User: What is the target, and where does the binder sit on it?

Target: MYIPRSTFPLVFEWDPGKAASNATKHGIDFREIVQVWRDPYALVLAVEHESEARYLLLGALDDRIVTVVFTVRMQAIRLISARYASREERRRYAQTPRDE

Starting binder: EEEEEGVVTVDVEPAASSSSSSSSSGRHRTFMQNLMLAFQDSAKHDFKRKPNLTKSQKKEVKRLLKKLKKYADAGDAEGFEEALEKVNKILQ

A model of the two together, with the target as the first chain:
């Protein structure tokens, strides 16, 4: 009988140029945004893209909702962009079922 | 002009606290299951684009991709991580 692990380690990576551009344009630091993956109510959606699979994560960071575009490669999550969620995206997040 | 590439590791618990899947359609997945499926989908995408795999490598990757799907569906993070590592070694 084996005991499953209680965590799943995630490795994040990003292009420094995109991180700098994102911080300038949206005010979000990629080093901080990775914490959104701890949100158990986050939504992950597939987004079609020609050259690679892309995904959108909609989740809570502190007291705000963020939208993060990312890809996955091997065992890493590659961040592409992050911004604060639109009004519609916040509504979508709020409609996610909760365990209470 | 040298910029440091950002690399961060975060431990994420599987979303085991989610309610059980819906009985009507059976389409509910936890956040962690969806994330594992994203890794599996990315590996499948990389496999389809890798040009220089032997017959043996192709067979092994196809087998591992099926295992990844099964582990993701079962929420078996340990098995998933091990199988993903094997795929990555072949596709690197």
């Amino acid at each position: 009988m084996y005991i499953p692990r209680s965590t799943f380690p995630l490795v994040f990576e990003w292009d420094p140029g995109k991180a700098a551009s994102n911080a300038t344009k949206h005010g979000i630091d990629f080093r901080e945004i990775v914490q959104v993956w701890r949100d158990p109510y986050a939504l992950v959606l597939a987004v079609e893209h020609e050259s690679e699979a892309r995904y959108l994560l909609l989740g809570a960071l502190d007291d705000r909702i963020v939208t993060v575009v990312f890809t996955v490669r091997m065992q890493a999550i590659r961040l592409i962009s992050a911004r604060y969620a639109s009004r519609e995206e916040r509504r979508r997040y709020a409609q996610t079922p909760r365990d209470e | 002009e040298e910029e440091e590439e950002g690399v961060v590791t975060v431990d994420v618990e599987p979303a085991a606290s989610s309610s059980s899947s819906s009985s009507s359609s059976g389409r509910h997945r936890t956040f962690m299951q969806n994330l594992m499926l994203a890794f599996q989908d990315s590996a499948k995408h990389d496999f389809k684009r890798k040009p220089n795999l032997t017959k043996s490598q192709k067979k092994e990757v196809k087998r591992l991709l099926k295992k990844l799907k099964k582990y993701a569906d079962a929420g078996d993070a340990e098995g998933f991580e091990e199988a993903l590592e094997k795929v990555n070694k072949i596709l690197q």

Reply: The target is a BrnT family toxin from Gemmatimonas. Its site includes a strand running through Phe8, Leu10 and Trp14, and a largely hydrophobic surface around Trp37, Val44, Phe70 and Val72. The 92-residue minibinder pairs its first strand with that strand and rests its first and third helices on the target. All structures and outcomes here are computed rather than measured.

Each mutant is compared with the incumbent, the best design so far. Substituted residues are the binder's, and the residues they touch are the target's.

User: Loop residue Ser17 grazes Asp99. Tell me whether S17Y affects binding.

Reply: It doesn't appear to in the prediction. Tyr17 finds no steady partner, and the starting design remains the incumbent.

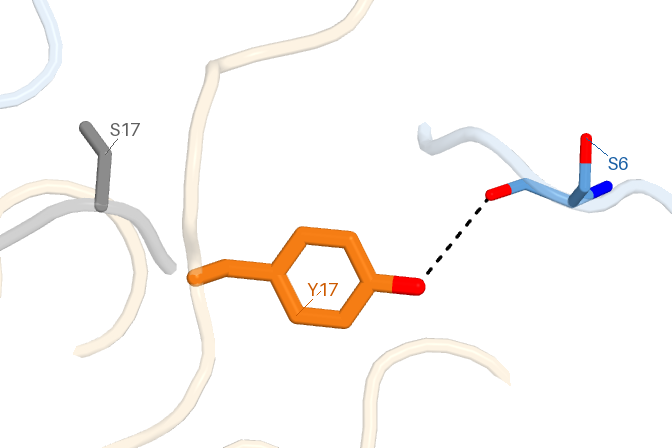
S17Y near target Ser6, with the old binder overlaid on the new pose; old side chains are gray, new ones orange and target residues blue. Each close-up shows one of several predicted models, with close polar atoms joined by dashes; the text counts only contacts that most of the models share.

User: In the first helix, Leu35 contacts Leu10 and Phe70, while Phe39 contacts Leu10, Val72, Gln75, Ala76 and Ile77. Assess whether L35K with F39I damages binding.

Reply: It does; predicted binding suffers, and no reliable pose emerges. Burying a charge and shrinking a large hydrophobic side chain could each be costly.

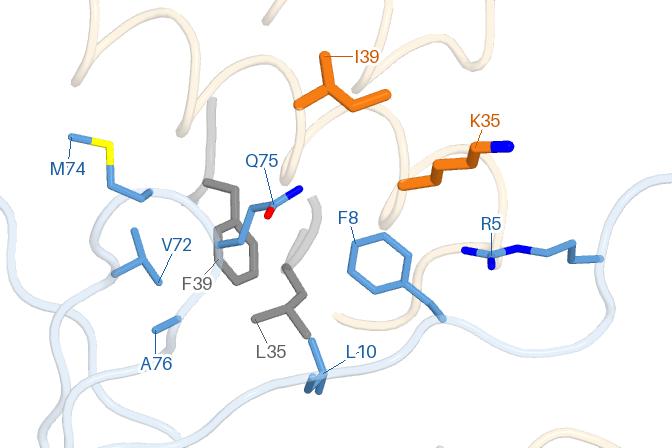
L35K and F39I overlaid on the earlier pose, near target Leu10, Val72 and Met74.

User: In that helix, Phe31 touches Trp37, Ala42, Val44 and Leu57, and Ser42 hydrogen-bonds to Val72's backbone. Does the F31H, S42N mutant lose affinity?

Reply: No, it gains a great deal of predicted affinity and becomes the incumbent. His31 hydrogen-bonds to Trp37's backbone and lies against Pro40, Ala42 and Val44. Asn42 touches Val72 without serine's bond. A ring that also offers a hydrogen bond may suit position 31, but neither substitution is tested alone.

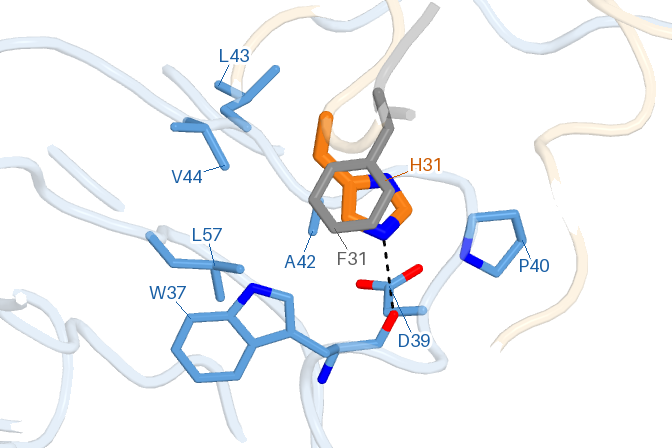
F31H among target Trp37, Pro40, Ala42 and Val44.

User: Strand residue Val12 pairs with Phe8 and touches Leu10 and Trp37; Glu81, in the third helix, touches Phe8. Tell me whether V12Y with E81F affects binding.

Reply: It seems to: predicted binding improves, and both substitutions carry forward. Tyr12 keeps the pairing and Leu10 but loses Trp37. Phe81 meets Phe8 and Leu10, with a backbone hydrogen bond to Gln75. A ring plausibly suits these oily neighbors better than a carboxylate, though Tyr12 may also contribute.

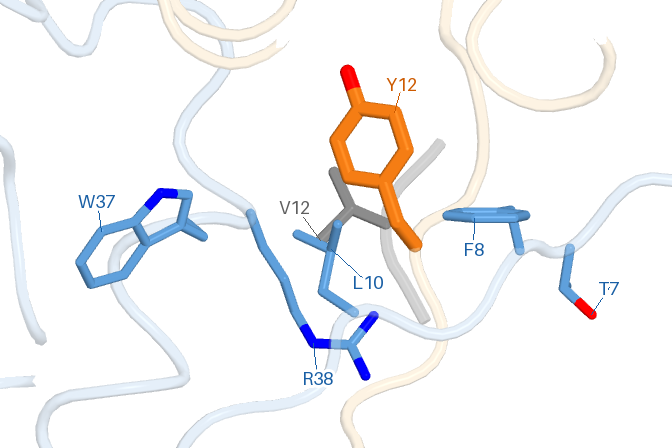
V12Y near target Phe8, Leu10 and Trp37.

User: Strand residue Thr9 touches Pro9, and first-helix Ala38 touches Tyr55 and Val72. Assess whether T9N with A38V damages binding.

Reply: It does; modelled binding suffers badly. Asn9 keeps Pro9, while Val38 trades Val72 for Phe70, and binder residues 31, 35 and 39 each lose a partner. Valine may be crowding the helix.

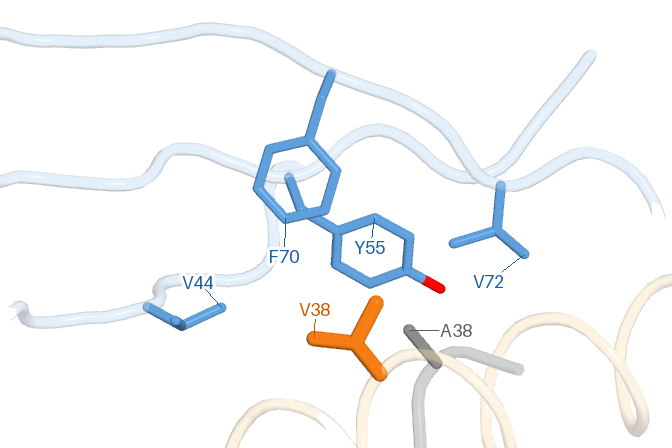
A38V near target Tyr55, Phe70 and Val72.

User: Asn42 rests against Val72. Does the N42I mutant lose affinity?

Reply: Yes, much predicted affinity is lost. Ile42 still touches Val72, so the contacts don't explain it. The position may prefer a small, neutral polar group.

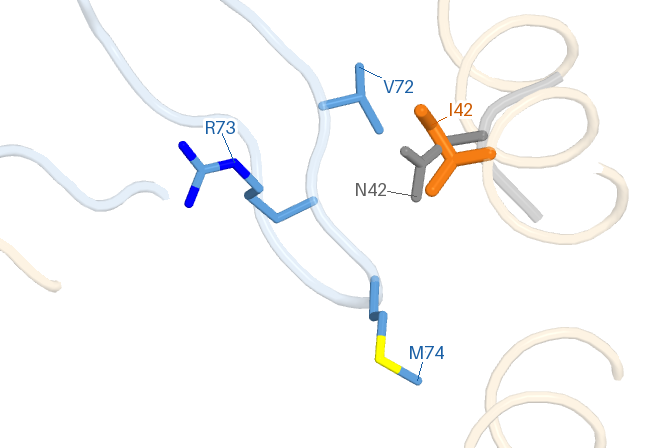
N42I beside target Val72, Arg73 and Met74.

User: Strand residue Gly6 pairs with Trp14, and Phe39 now contacts Val72 and Met74 through Ile77. Tell me whether G6A with F39Y affects binding.

Reply: It seems to: computed binding weakens sharply. Ala6 touches Trp14 but pairs with Phe12, and Tyr39 retains only Val72. The hydroxyl may fit the pocket poorly, although the altered pairing could also matter.

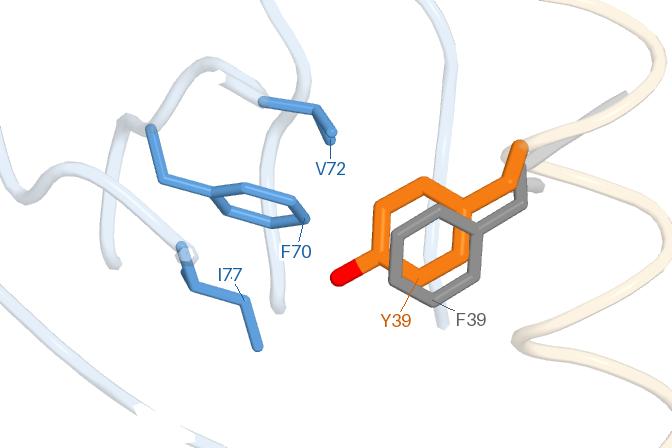
F39Y near target Phe70, Val72 and Ile77, with the old binder overlaid on the new pose.

User: Strand residue Glu5 forms a salt bridge with Arg78 near the like-charged Glu13, and Asn42 touches Val72. Assess whether E5L with N42D damages binding.

Reply: It does; predicted binding suffers severely, with no trustworthy pose. Removing the salt bridge or placing a charge against Val72 could be responsible.

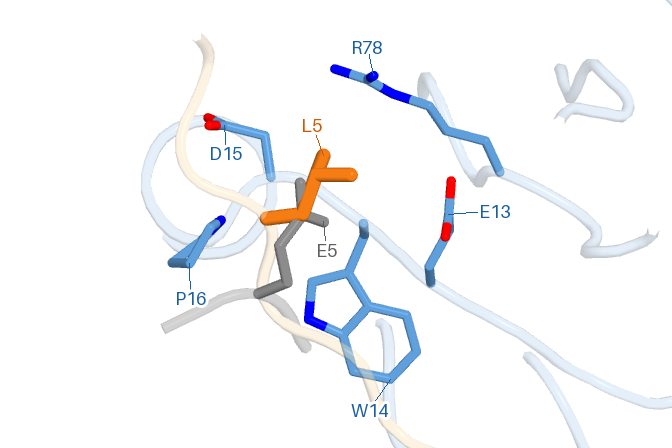
E5L near target Glu13, Trp14 and Arg78.

User: First-helix Met32 touches Leu10. Does the mutant combining M32Y with N42W, beside Val72, lose affinity?

Reply: Yes, predicted affinity is lost. Tyr32 gives up Leu10 for a hydrogen bond to Trp37's backbone, and Trp42 spreads over Val72, Arg73 and Met74. The added contacts may not repay the bulk or the loss of Leu10.

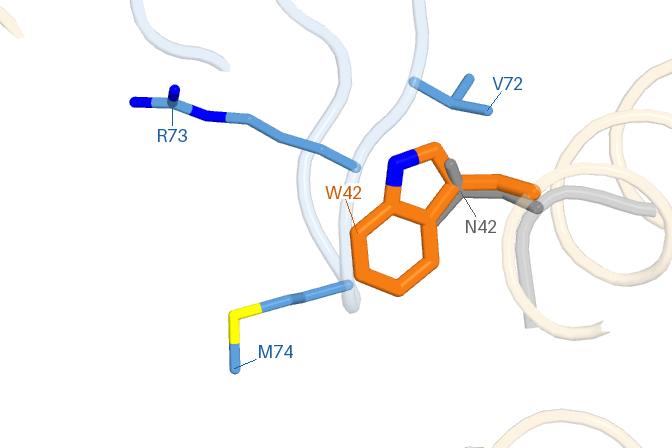
N42W beside target Val72, Arg73 and Met74.

User: First-helix Asn34 hydrogen-bonds to Val44's backbone, and third-helix Leu84 touches Gln75. Tell me whether N34F with L84D affects binding.

Reply: It seems to: modelled binding weakens greatly. Phe34 touches Val44 but cannot make that bond, and Asp84 only brushes Met74. Either loss could matter.

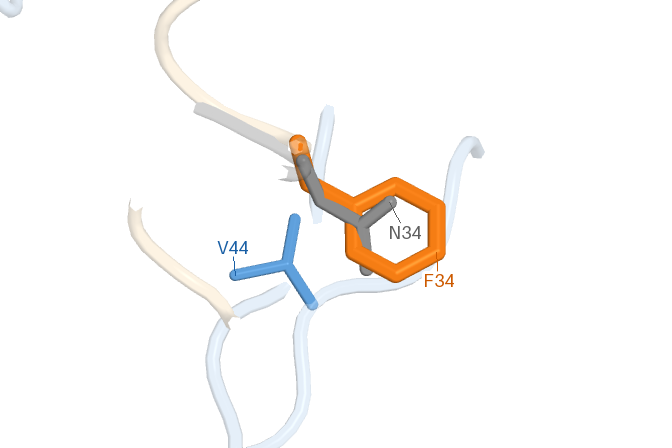
N34F beside target Val44.

User: Back to Gly6, paired with Trp14, and Asn42, against Val72. Assess whether G6M with N42L damages binding.

Reply: It does; predicted binding suffers heavily. Met6 keeps the pairing and leans on Trp14, and Leu42 keeps Val72, but binder Asn34 loses its hydrogen bond. This fits a preference for polarity at 42 without isolating it.

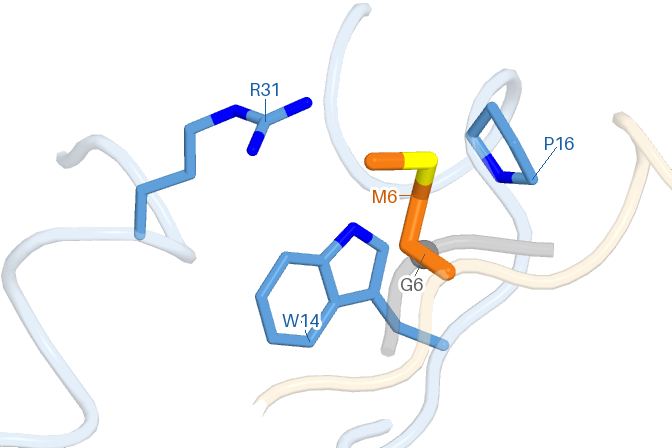
G6M near target Trp14, Pro16 and Arg31.

User: Ala38 sits against Tyr55 and Val72. Does A38V alone lose affinity?

Reply: Yes, the predicted loss is large even without T9N. Val38 again trades Val72 for Phe70, and binder His31 and Asn34 both leave Val44. The branched side chain probably keeps the helix from seating as before.

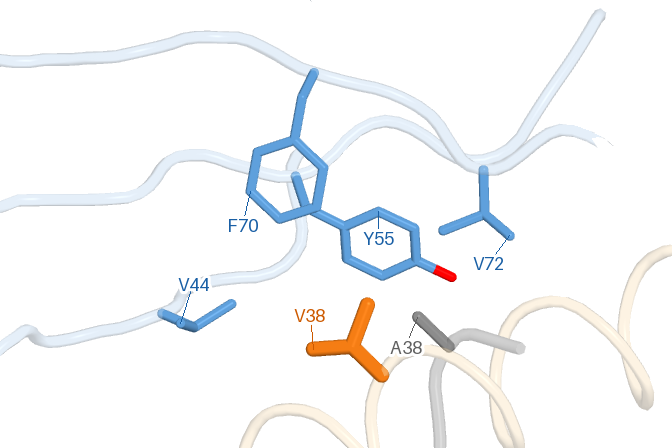
A38V among target Val44, Tyr55, Phe70 and Val72.

User: Phe39 lies against Val72 and Met74 through Ile77. Tell me whether F39A affects binding.

Reply: It seems to: computed binding weakens drastically, and the pose becomes uncertain. A methyl group presumably cannot fill the ring's space.

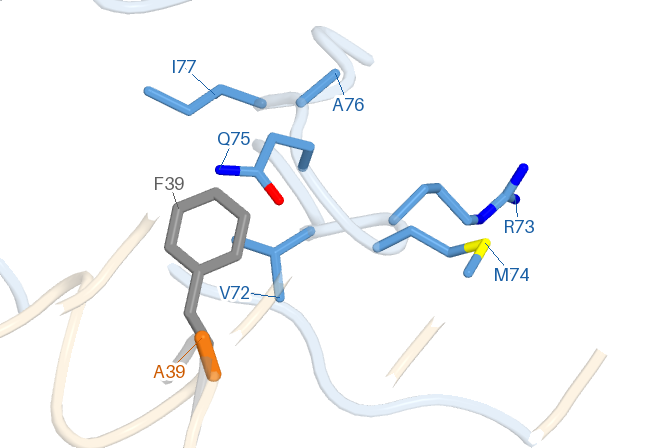
F39A overlaid on the earlier pose, near target Val72 through Ile77.

User: Loop residue Glu2 just brushes Pro16. Assess whether E2Y with F39S, in that same pocket, damages binding.

Reply: It does; predicted binding suffers greatly, again without a dependable pose. Given the alanine result, losing the ring is the likelier cause.

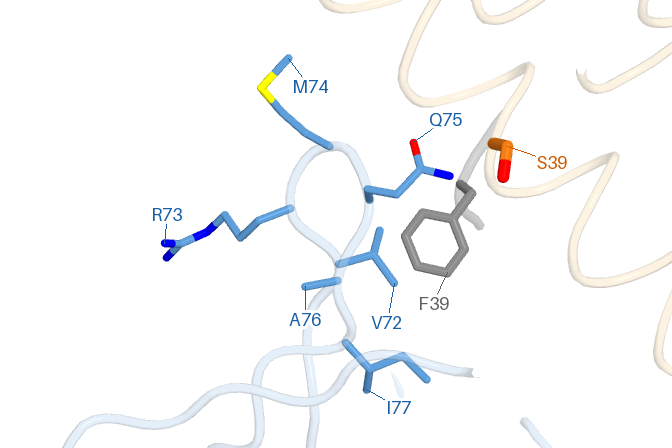
F39S overlaid on the earlier pose, near target Val72 through Ile77.

User: Phe81 contacts Phe8, Leu10 and Gln75. Does the F81E reversion lose affinity?

Reply: Yes, predicted affinity falls steeply. The pose shifts, and Glu81 keeps Phe8 and forms a salt bridge with Arg5 but loses the other partners. This supports hydrophobic packing at 81.

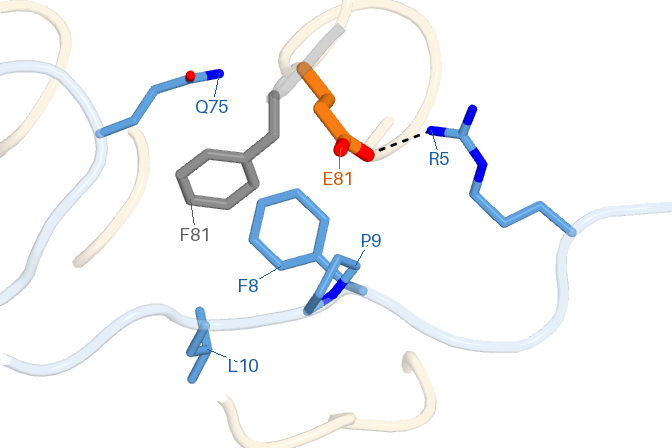
F81E near target Arg5, Phe8 and Leu10.

User: Leu35 now contacts Leu10, Phe70 and Ile77. Tell me whether L35M affects binding.

Reply: It seems to: modelled binding weakens considerably. Met35 loses Leu10, and binder Asn34 loses its bond to Val44. Leucine's branched shape may matter as well as its hydrophobicity.

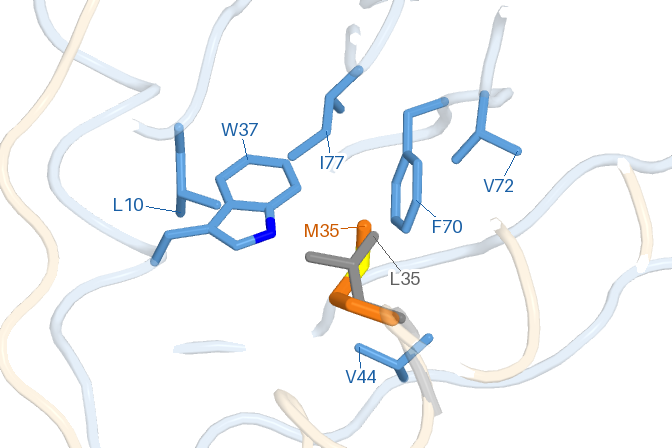
L35M among target Leu10, Phe70 and Ile77.

User: First-helix His45 has no steady partner in the incumbent. Assess whether H45R damages binding.

Reply: It doesn't; predicted binding improves, making this the incumbent. Arg45 only grazes Ala53, which hardly explains the gain. Elsewhere, binder Val7 picks up target Pro9, and binder Val8 picks up target Gln35 and Arg38, so the effect may be indirect.

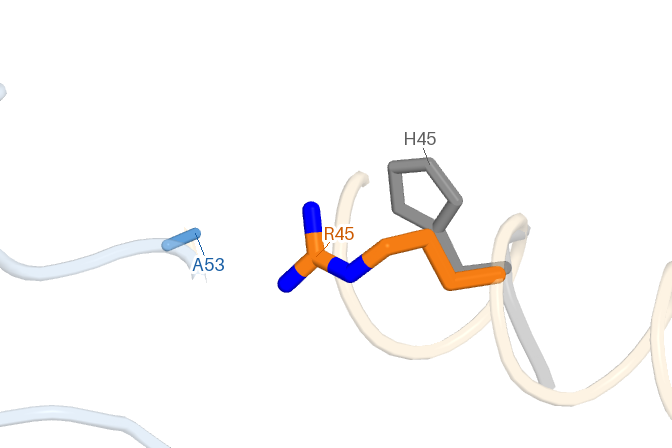
H45R near target Ala53.

User: Third-helix Ala77 touches Phe8. Does the A77E mutant lose affinity?

Reply: Yes, predicted affinity is lost. Glu77 has no steady partner, the pose shifts, and binder Glu3 and Glu4 lose their bonds to target Arg78 and Trp14, respectively. A longer, charged side chain probably fits poorly against Phe8.

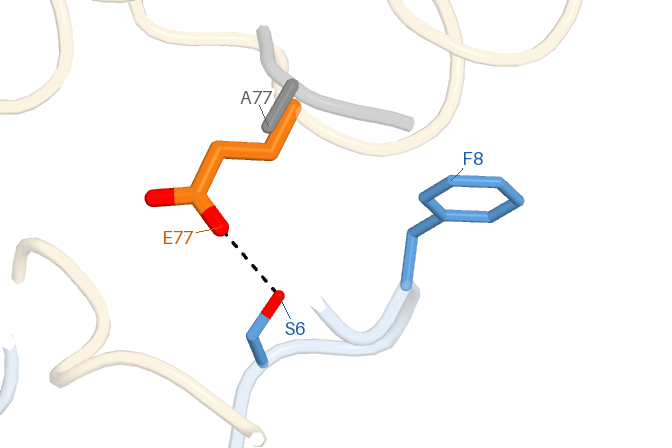
A77E near target Ser6 and Phe8.

User: Loop residue Glu3 forms a salt bridge with Arg78, and Gly6 now pairs with Phe12. Tell me whether E3V with G6I affects binding.

Reply: It doesn't appear to in the prediction, so the incumbent stays. Val3 touches Trp14, and Ile6 keeps the pairing while adding Trp14 and Val34. The new packing may offset the lost salt bridge.

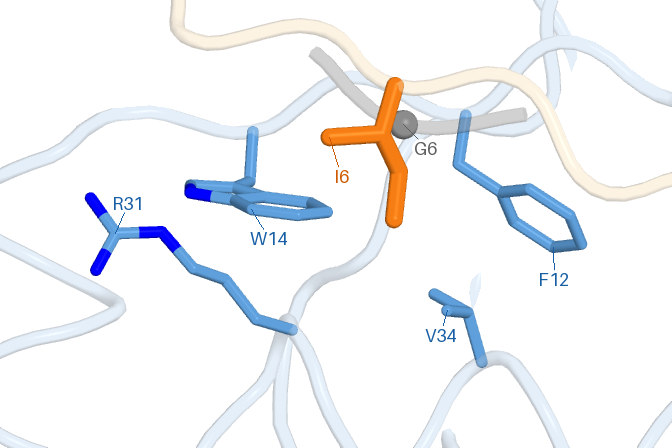
G6I near target Phe12, Trp14 and Val34.

User: Which design comes out best, and what does this target want?

Reply: The best carries V12Y, F31H, S42N, H45R and E81F, and is predicted to bind far better than the start.

Final binder: EEEEEGVVTVDYEPAASSSSSSSSSGRHRTHMQNLMLAFQDNAKRDFKRKPNLTKSQKKEVKRLLKKLKKYADAGDAEGFFEALEKVNKILQ

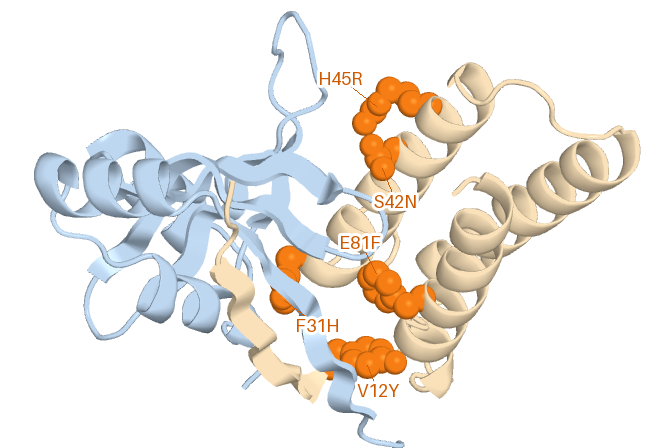
The final complex, with the target pale blue, the binder pale orange and substituted side chains as orange spheres.

The predictions favor a binder strand paired with the target's from Ser6 to Trp14, backed by closely fitted helices. On the binder, they favor phenylalanine at 39 against target Val72 and Met74 through Ile77, leucine at 35 against Leu10, Phe70 and Ile77, and a small alanine at 38. Against target Phe8, they favor alanine at 77 and an aromatic ring at 81.

Neutral polar side chains appear to suit binder positions 31, 34 and 42, although the evidence for His31 and Asn34, like that for Tyr12, comes from paired substitutions. Arg45 is favored for unclear reasons. The predictions argue against shrinking 39, enlarging 38, swapping leucine for methionine at 35, putting hydrophobic bulk at 42, or placing acidic side chains against target Phe8.